# Substitutions in a nanobody modelled against ribosomal protein uS17

The starting design was a 124-residue nanobody that sat against a strand and neighbouring loops of bacterial small ribosomal subunit protein uS17, chiefly through CDR3. All structures and binding effects described here were computed, not observed.

Target: MSTSDTTPKEGKKRQLSGSVVRKSGAKTVCVEIVRAVSHPLYGKRMNRTARYLAHDESDAIAVGDTVLIEESRPLSKKKRWIVIKAI

Starting nanobody: QVQLQESGGGLVQAGGSLRLSCAASGRTVSDLSVGWFRQAPGKEREFVAAIFWRDGSTYDADSVKGRFAISRDNAKNTVYLQMNSLKPEDTAVYYCAALVRGYLSRRDRAYSYWGQGTQVTVSS

Structure prediction before any mutation:
Amino acid sequence: MSTSDTTPKEGKKRQLSGSVVRKSGAKTVCVEIVRAVSHPLYGKRMNRTARYLAHDESDAIAVGDTVLIEESRPLSKKKRWIVIKAI
Amino acid sequence: QVQLQESGGGLVQAGGSLRLSCAASGRTVSDLSVGWFRQAPGKEREFVAAIFWRDGSTYDADSVKGRFAISRDNAKNTVYLQMNSLKPEDTAVYYCAALVRGYLSRRDRAYSYWGQGTQVTVSS
Repeated sequence: MSTSDTTPKEGKKRQLSGSVVRKSGAKTVCVEIVRAVSHPLYGKRMNRTARYLAHDESDAIAVGDTVLIEESRPLSKKKRWIVIKAI
Repeated sequence: QVQLQESGGGLVQAGGSLRLSCAASGRTVSDLSVGWFRQAPGKEREFVAAIFWRDGSTYDADSVKGRFAISRDNAKNTVYLQMNSLKPEDTAVYYCAALVRGYLSRRDRAYSYWGQGTQVTVSS
């Protein structure tokens, strides 16, 4: 979760901000999210990365774009996110 | 089918203000993500501002941030671009564009429906 301008609404849908690292077929992008986490043993902050498949309804997103993705019902076995902003 | 009609362009002195309107028909504006783009002669089309259909959240290009504000009026089925502190560099044809229940995007190719454009000229 890397954007200060995004506040999750009360409810069940999480939002994550990240960068598109590749196109994964028609209307699908792979988004990389960087999270800061605290190491339970050392107490230091560390960065963890994760990649998610997200639905790109307009198929207009390019690699390198910053996107906001939102949790959704499964669209396929591995696609559980949709793009809601591509700024 | 969505139709968009821009209005409100014209000639204005530097430092002045202008409000553009984008009247939508065929769909309620609450179903539309709407973007404003502009194109000056000899230049590529440039993103200005956009509003997200679902929650009305907005995003402004850095070149206009703090000076321009996008908004909408669901009762009038219209999206507005309030332009303040205008500069000669803001001179361009301004276009509104829409996407039915789509994501907010700075990329013109994401938008399916386009208006005809309205000329804004800022004199020094």

Residues are numbered sequentially along each chain, without an antibody numbering scheme. In CDR3, Leu104 and Arg106 paired their backbones with the target's C-terminal strand, Tyr103 lay across a patch beside it, and Arg107 and Arg109 reached the target's Asp65 and Ala60. CDR2 added contacts through Phe52, Arg54, Ser57 and Tyr59. Each nanobody mutant was made from, and compared with, the current lead, initially this design.

## Arginine 106 to histidine, alanine 110 to valine

Predicted affinity fell sharply. In CDR3, Arg106 had hydrogen-bonded to the backbone of target Ala86 and Ile87, while Ala110 only grazed target Ser58 and Ala60. The mutant had no reliable docking position, so neither substitution could be singled out.

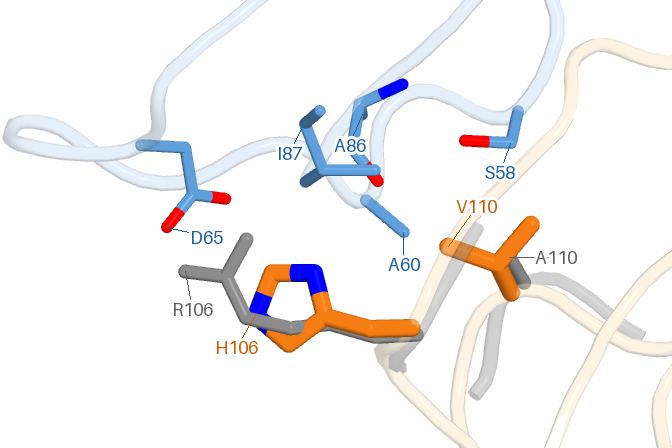
Arginine 106 to histidine and alanine 110 to valine near target Ser58, Ala60, Ala86 and Ile87, with old side chains gray, new ones orange and target residues blue. These views use one predicted model apiece and draw its polar contacts as dashes; the text counts only contacts that most of the models share.

## Leucine 104 to tyrosine, arginine 107 to tyrosine

This pair was predicted to impair binding severely. Leu104 had made backbone hydrogen bonds with target Ile84 and Ala86, and Arg107 a salt bridge with target Asp65. No convincing complex emerged; added bulk at the strand, the lost charge, or both may have been responsible.

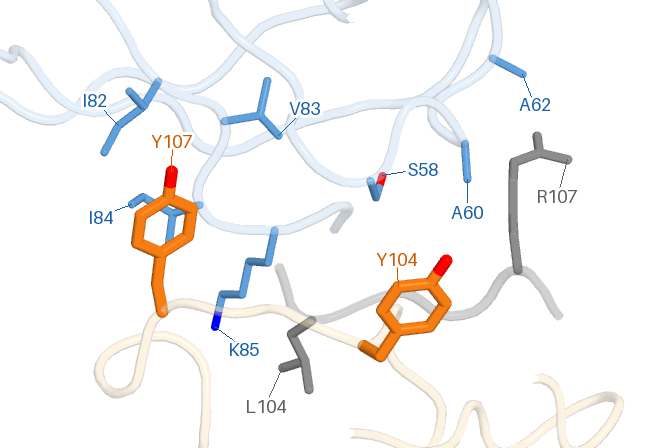
Leucine 104 to tyrosine and arginine 107 to tyrosine, with target Ala62, Ile84 and Lys85.

## Tyrosine 59 to tryptophan, arginine 109 to lysine

The predicted effect was strongly negative, and the mutant's placement uncertain. Tyr59 had rested against target Ile87, and Arg109 had hydrogen-bonded to the target's Ala60 backbone. Tryptophan needs more room, and lysine keeps the charge but offers less reach; either might have mattered.

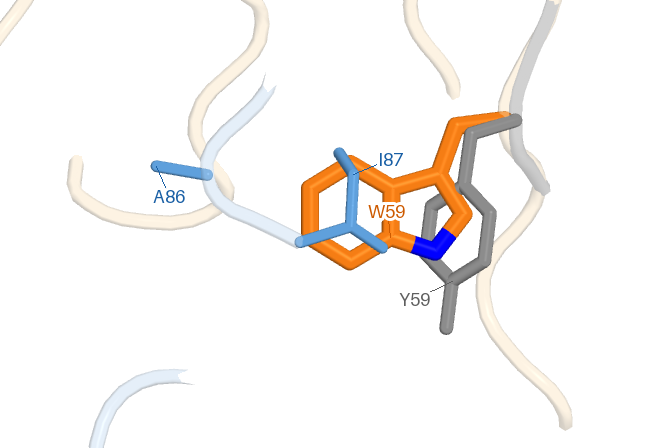
Tyrosine 59 to tryptophan, overlaid on the earlier pose, beside target Ala86 and Ile87.

## Arginine 54 to phenylalanine, tyrosine 103 to lysine

Predicted affinity decreased steeply. Arg54 had formed a salt bridge with target Glu70, while Tyr103 had hydrogen-bonded to target Asp56 and covered Ile61, Val83 and Ile84. The mutant, which could not be placed reliably, gave up one charge and put another where a ring had met greasy side chains.

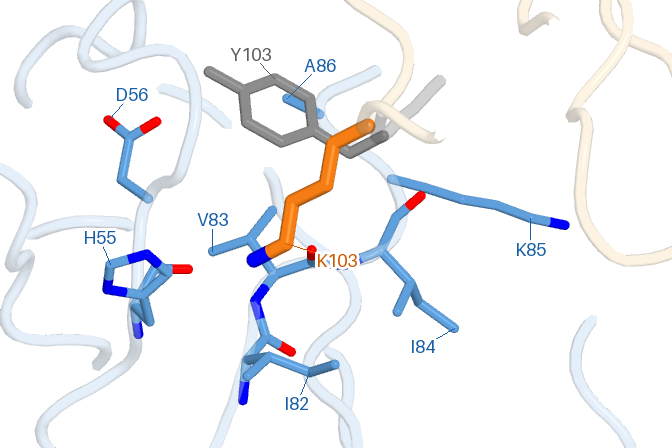
Tyrosine 103 to lysine, overlaid on the earlier pose, near target Asp56, Val83 and Ile84.

## Serine 33 to asparagine, arginine 106 to histidine

Predicted affinity rose, and this mutant became the current lead. Position 33, in CDR1, made no lasting target contact with either side chain. His106 still hydrogen-bonded to the target's Ala86 backbone and leaned on Ile87, though arginine's backbone pairing and bond to Ile87 were gone. The nanobody's Phe52 now packed against target Lys85. These shifts did not clearly explain the gain or apportion it between the substitutions.

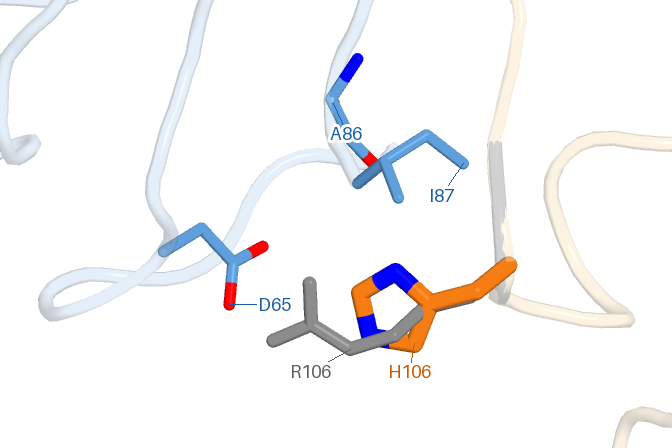
Arginine 106 to histidine beside target Asp65, Ala86 and Ile87.

## Serine 105 to asparagine, arginine 107 to lysine

The predicted effect was heavily negative, with no dependable binding mode. Ser105 had only brushed target Ala86 and Ile87, whereas Arg107 had paired with target Asp65. Lysine might not reproduce arginine's forked grip on a carboxylate, but the larger residue at 105 could also have interfered.

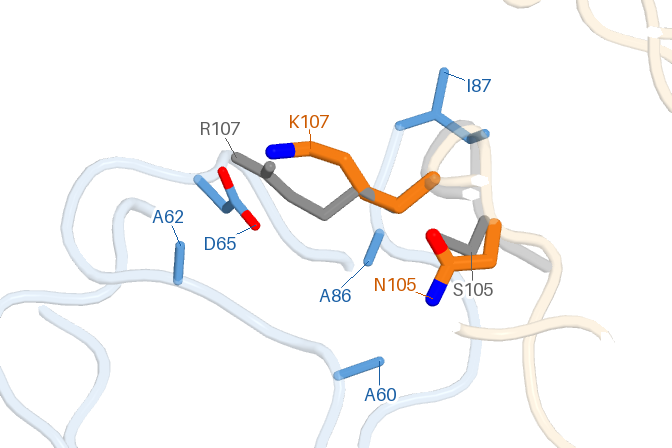
Serine 105 to asparagine and arginine 107 to lysine, overlaid on the earlier pose, near target Asp65 and Ala86.

## Phenylalanine 52 to glycine, tyrosine 103 to arginine

These substitutions were predicted to impair binding greatly. Phe52 had lain against target Lys85, and in the current lead Tyr103 also touched target Glu57 and hydrogen-bonded to the Ala60 backbone. Removing both rings plausibly cost too much packing, and no trustworthy complex remained.

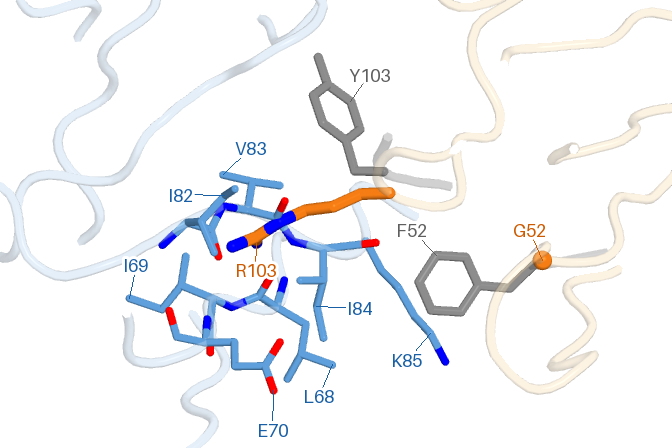
Phenylalanine 52 to glycine and tyrosine 103 to arginine, overlaid on the earlier pose, near target Val83, Ile84 and Lys85.

## Tyrosine 103 to tryptophan, arginine 109 to isoleucine

Predicted affinity fell a long way, and the docking became unreliable. Tryptophan is aromatic but larger than Tyr103 and lacks its hydroxyl, so it may have fitted poorly beside target Asp56. Isoleucine, meanwhile, could not supply Arg109's side-chain hydrogen bond to the target's Ala60 backbone.

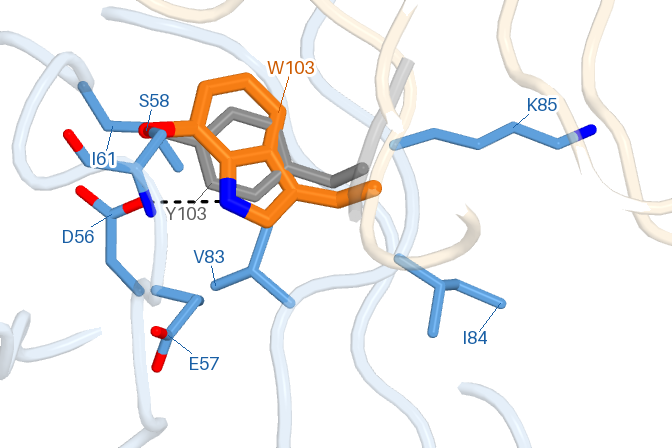
Tyrosine 103 to tryptophan among target Asp56, Ser58, Ile61 and Ile84.

## Arginine 107 to asparagine

Predicted affinity decreased drastically, and the nanobody had no settled position. This single substitution removed the salt bridge to target Asp65, as asparagine is short and neutral. Together with the tyrosine and lysine mutants, it suggested that the site needed arginine's shape as well as its charge.

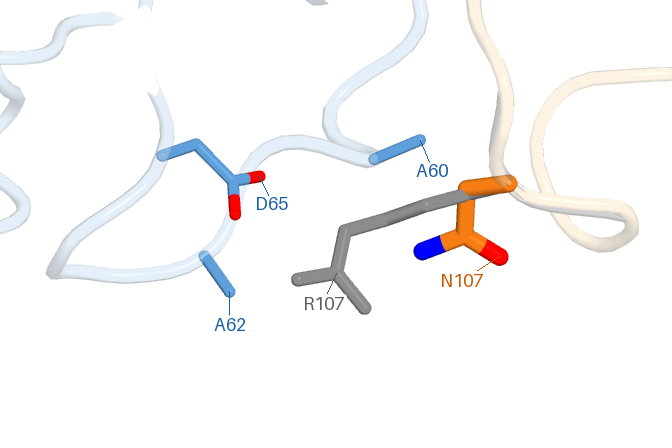
Arginine 107 to asparagine, overlaid on the earlier pose, near target Ala62 and Asp65.

## Leucine 99 to isoleucine

The predicted effect was negative. Both side chains at this CDR3 position merely skimmed target Ser58, and the nanobody's His106 even gained backbone pairing with target Ala86. The contacts therefore left the loss unexplained.

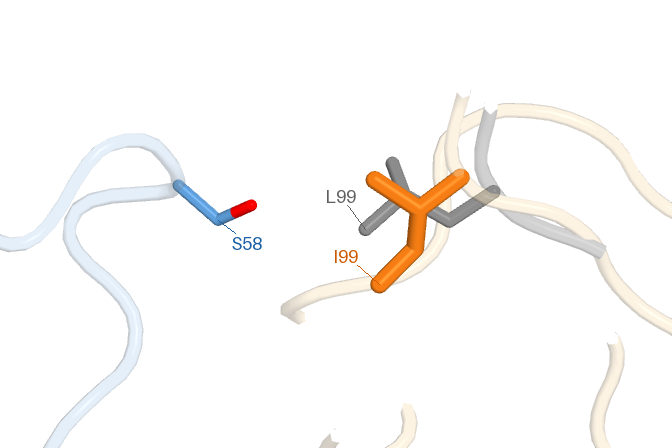
Leucine 99 to isoleucine beside target Ser58.

## Leucine 104 to tyrosine, histidine 106 to tyrosine

Predicted affinity fell steeply, leaving no credible complex. Leu104 had packed against target Lys85 and Ile87, and His106 had bonded to the target's Ala86 backbone. Two large rings may have crowded the strand pairing, although tyrosine was never tested alone at either position.

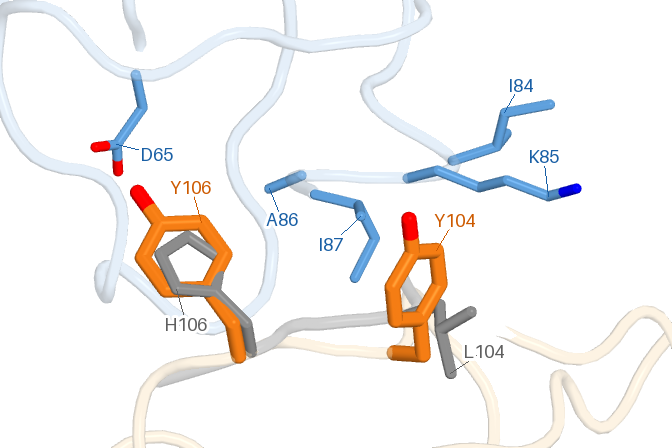
Leucine 104 to tyrosine and histidine 106 to tyrosine, overlaid on the earlier pose, along target Ile84 to Ile87.

## Arginine 109 to serine

This substitution was predicted to impair binding. Arg109 had packed against target Ala60 and hydrogen-bonded to its backbone, whereas serine hardly reached it. The complex persisted, suggesting that this contact helped without being essential.

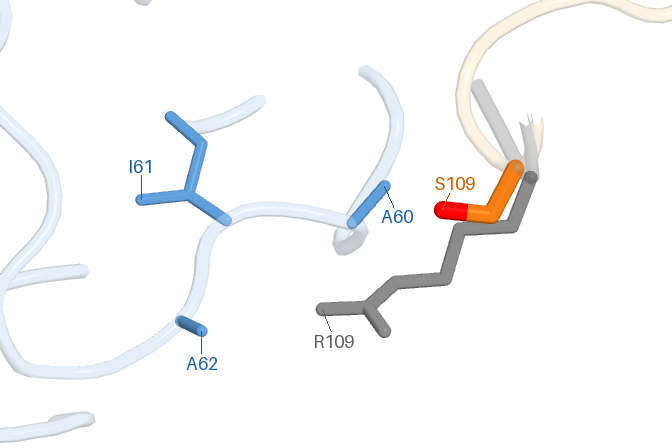
Arginine 109 to serine near target Ala60, Ile61 and Ala62.

## Serine 57 to valine, tyrosine 59 to threonine

Predicted affinity decreased sharply, with no well-defined docking. In CDR2, Ser57 had hydrogen-bonded to target Lys85 and Tyr59 had covered target Ile87. Valine has no hydroxyl and threonine is much shorter than tyrosine, so both contacts were probably compromised.

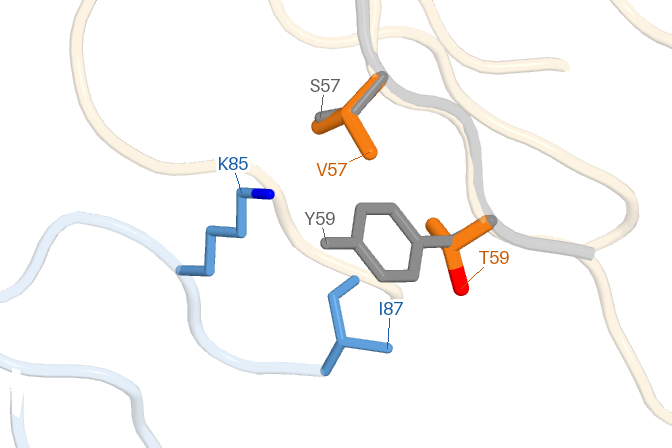
Serine 57 to valine and tyrosine 59 to threonine, overlaid on the earlier pose, beside target Lys85 and Ile87.

## Alanine 110 to valine

Predicted affinity increased, making this the current lead. Valine packed against target Ser58, which alanine had scarcely touched. Filling that small gap apparently outweighed the loss of His106's hydrogen bond to target Ala86.

This design differed from the very first mutant only by Asn33, yet fared far better in the predictions. Position 33 thus seemed to matter in this combination, though no target contact explained why.

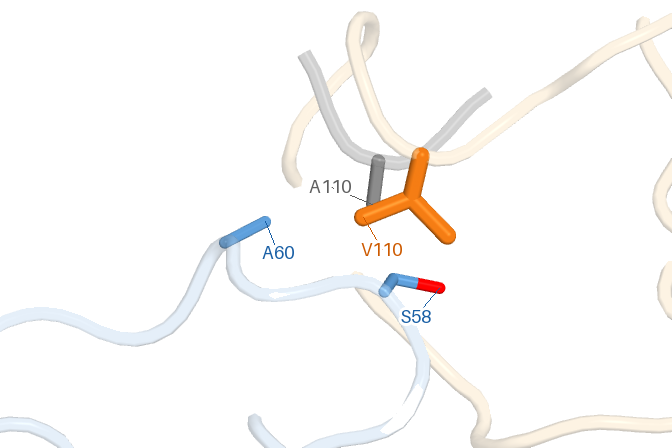
Alanine 110 to valine beside target Ser58 and Ala60.

## Serine 105 to aspartate, arginine 107 to serine

The predicted effect was severely negative, and the mutant could not be docked with confidence. Ser105 had lightly touched target Ala86, and Arg107 had bridged to target Asp65. Losing that bridge may have sufficed, and a new negative charge near an acidic part of the target could have added repulsion.

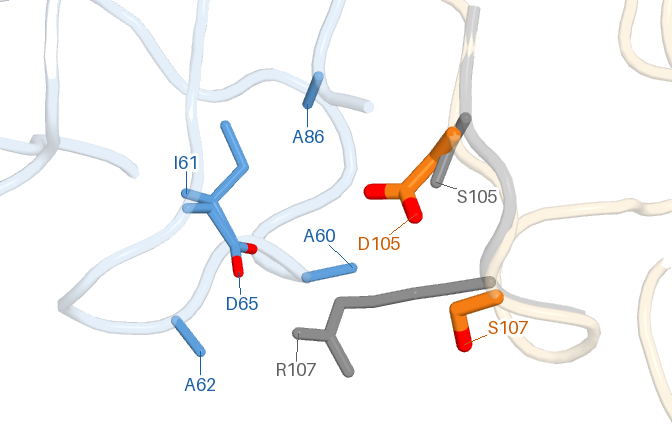
Serine 105 to aspartate and arginine 107 to serine, overlaid on the earlier pose, near target Asp65 and Ala86.

## Valine 100 to isoleucine, histidine 106 to arginine

Predicted affinity fell. Neither residue at CDR3 position 100 held a target contact, and arginine packed against target Ile87 as histidine had. However, the nanobody's Tyr103 lost its contact with target Glu57 and its hydrogen bond to the Ala60 backbone. Either substitution might have shifted the loop.

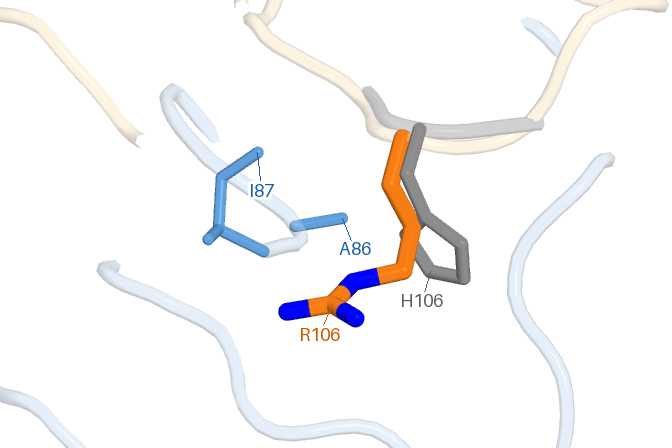
Histidine 106 to arginine beside target Ala86 and Ile87.

## Arginine 54 to glycine, valine 110 to serine

The pair was predicted to impair binding substantially, and yielded no reliable complex. Glycine removed the side chain that bridged to target Glu70, while serine reduced the bulk that Val110 had set against target Ser58. Their separate costs were unresolved.

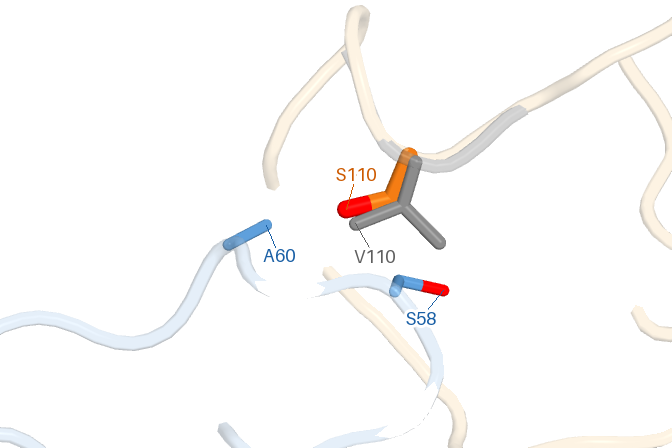
Valine 110 to serine, overlaid on the earlier pose, near target Ser58 and Ala60.

## Leucine 99 to lysine, aspartate 108 to glutamate

Predicted affinity rose, and the mutant became the current lead. Lys99 grazed target Ser58 as leucine had, and CDR3 position 108 still made no steady contact. His106 regained its hydrogen bond to the target's Ala86 backbone. A subtle loop adjustment, or lysine's attraction to the acidic target loop, might have helped, but neither substitution was tested alone.

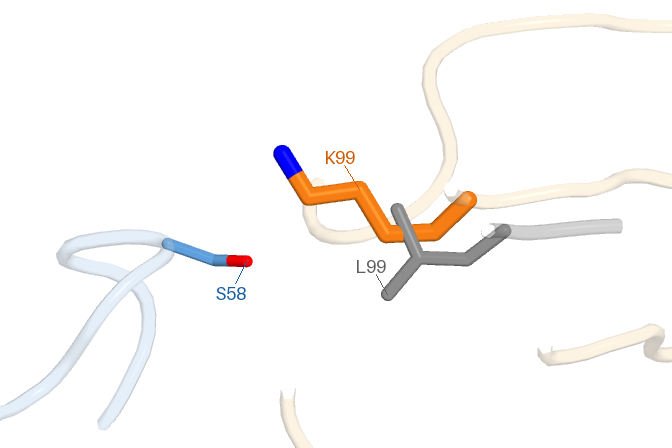
Leucine 99 to lysine beside target Ser58.

## The resulting design and what uS17 wants

That mutant was the best overall, carrying Asn33, Lys99, His106, Glu108 and Val110. Its predicted binding was far better than the starting design's, with moderate confidence in the modelled interface.

Final nanobody: QVQLQESGGGLVQAGGSLRLSCAASGRTVSDLNVGWFRQAPGKEREFVAAIFWRDGSTYDADSVKGRFAISRDNAKNTVYLQMNSLKPEDTAVYYCAAKVRGYLSHRERVYSYWGQGTQVTVSS

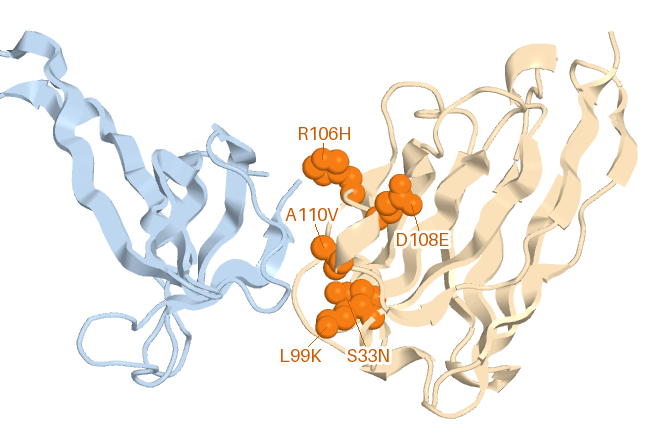
The whole final complex, with the target pale blue, the nanobody pale orange and side chains that differ from the start as orange spheres.

The predictions favored a binder that paired with the target's C-terminal strand through Leu104, with His106 beside target Ala86 and Ile87. They favored tyrosine at 103, combining a ring over target Ile61, Val83 and Ile84 with a hydrogen bond to Asp56. Single substitutions gave the clearest evidence: arginine at 107 for target Asp65, a long side chain such as arginine at 109 for Ala60, and a compact hydrophobic valine at 110 for Ser58.

In CDR2, the favored designs kept Arg54 for target Glu70, Ser57's hydroxyl and Phe52's ring for Lys85, and Tyr59's ring for Ile87, although these were only ever changed in pairs. The predictions argued against replacing Arg107 or Tyr103, even with similar residues, placing tyrosine at 104, or stripping away the CDR2 contacts. The gains came with those contacts intact, from changes at their margins whose value could depend on the rest of the sequence.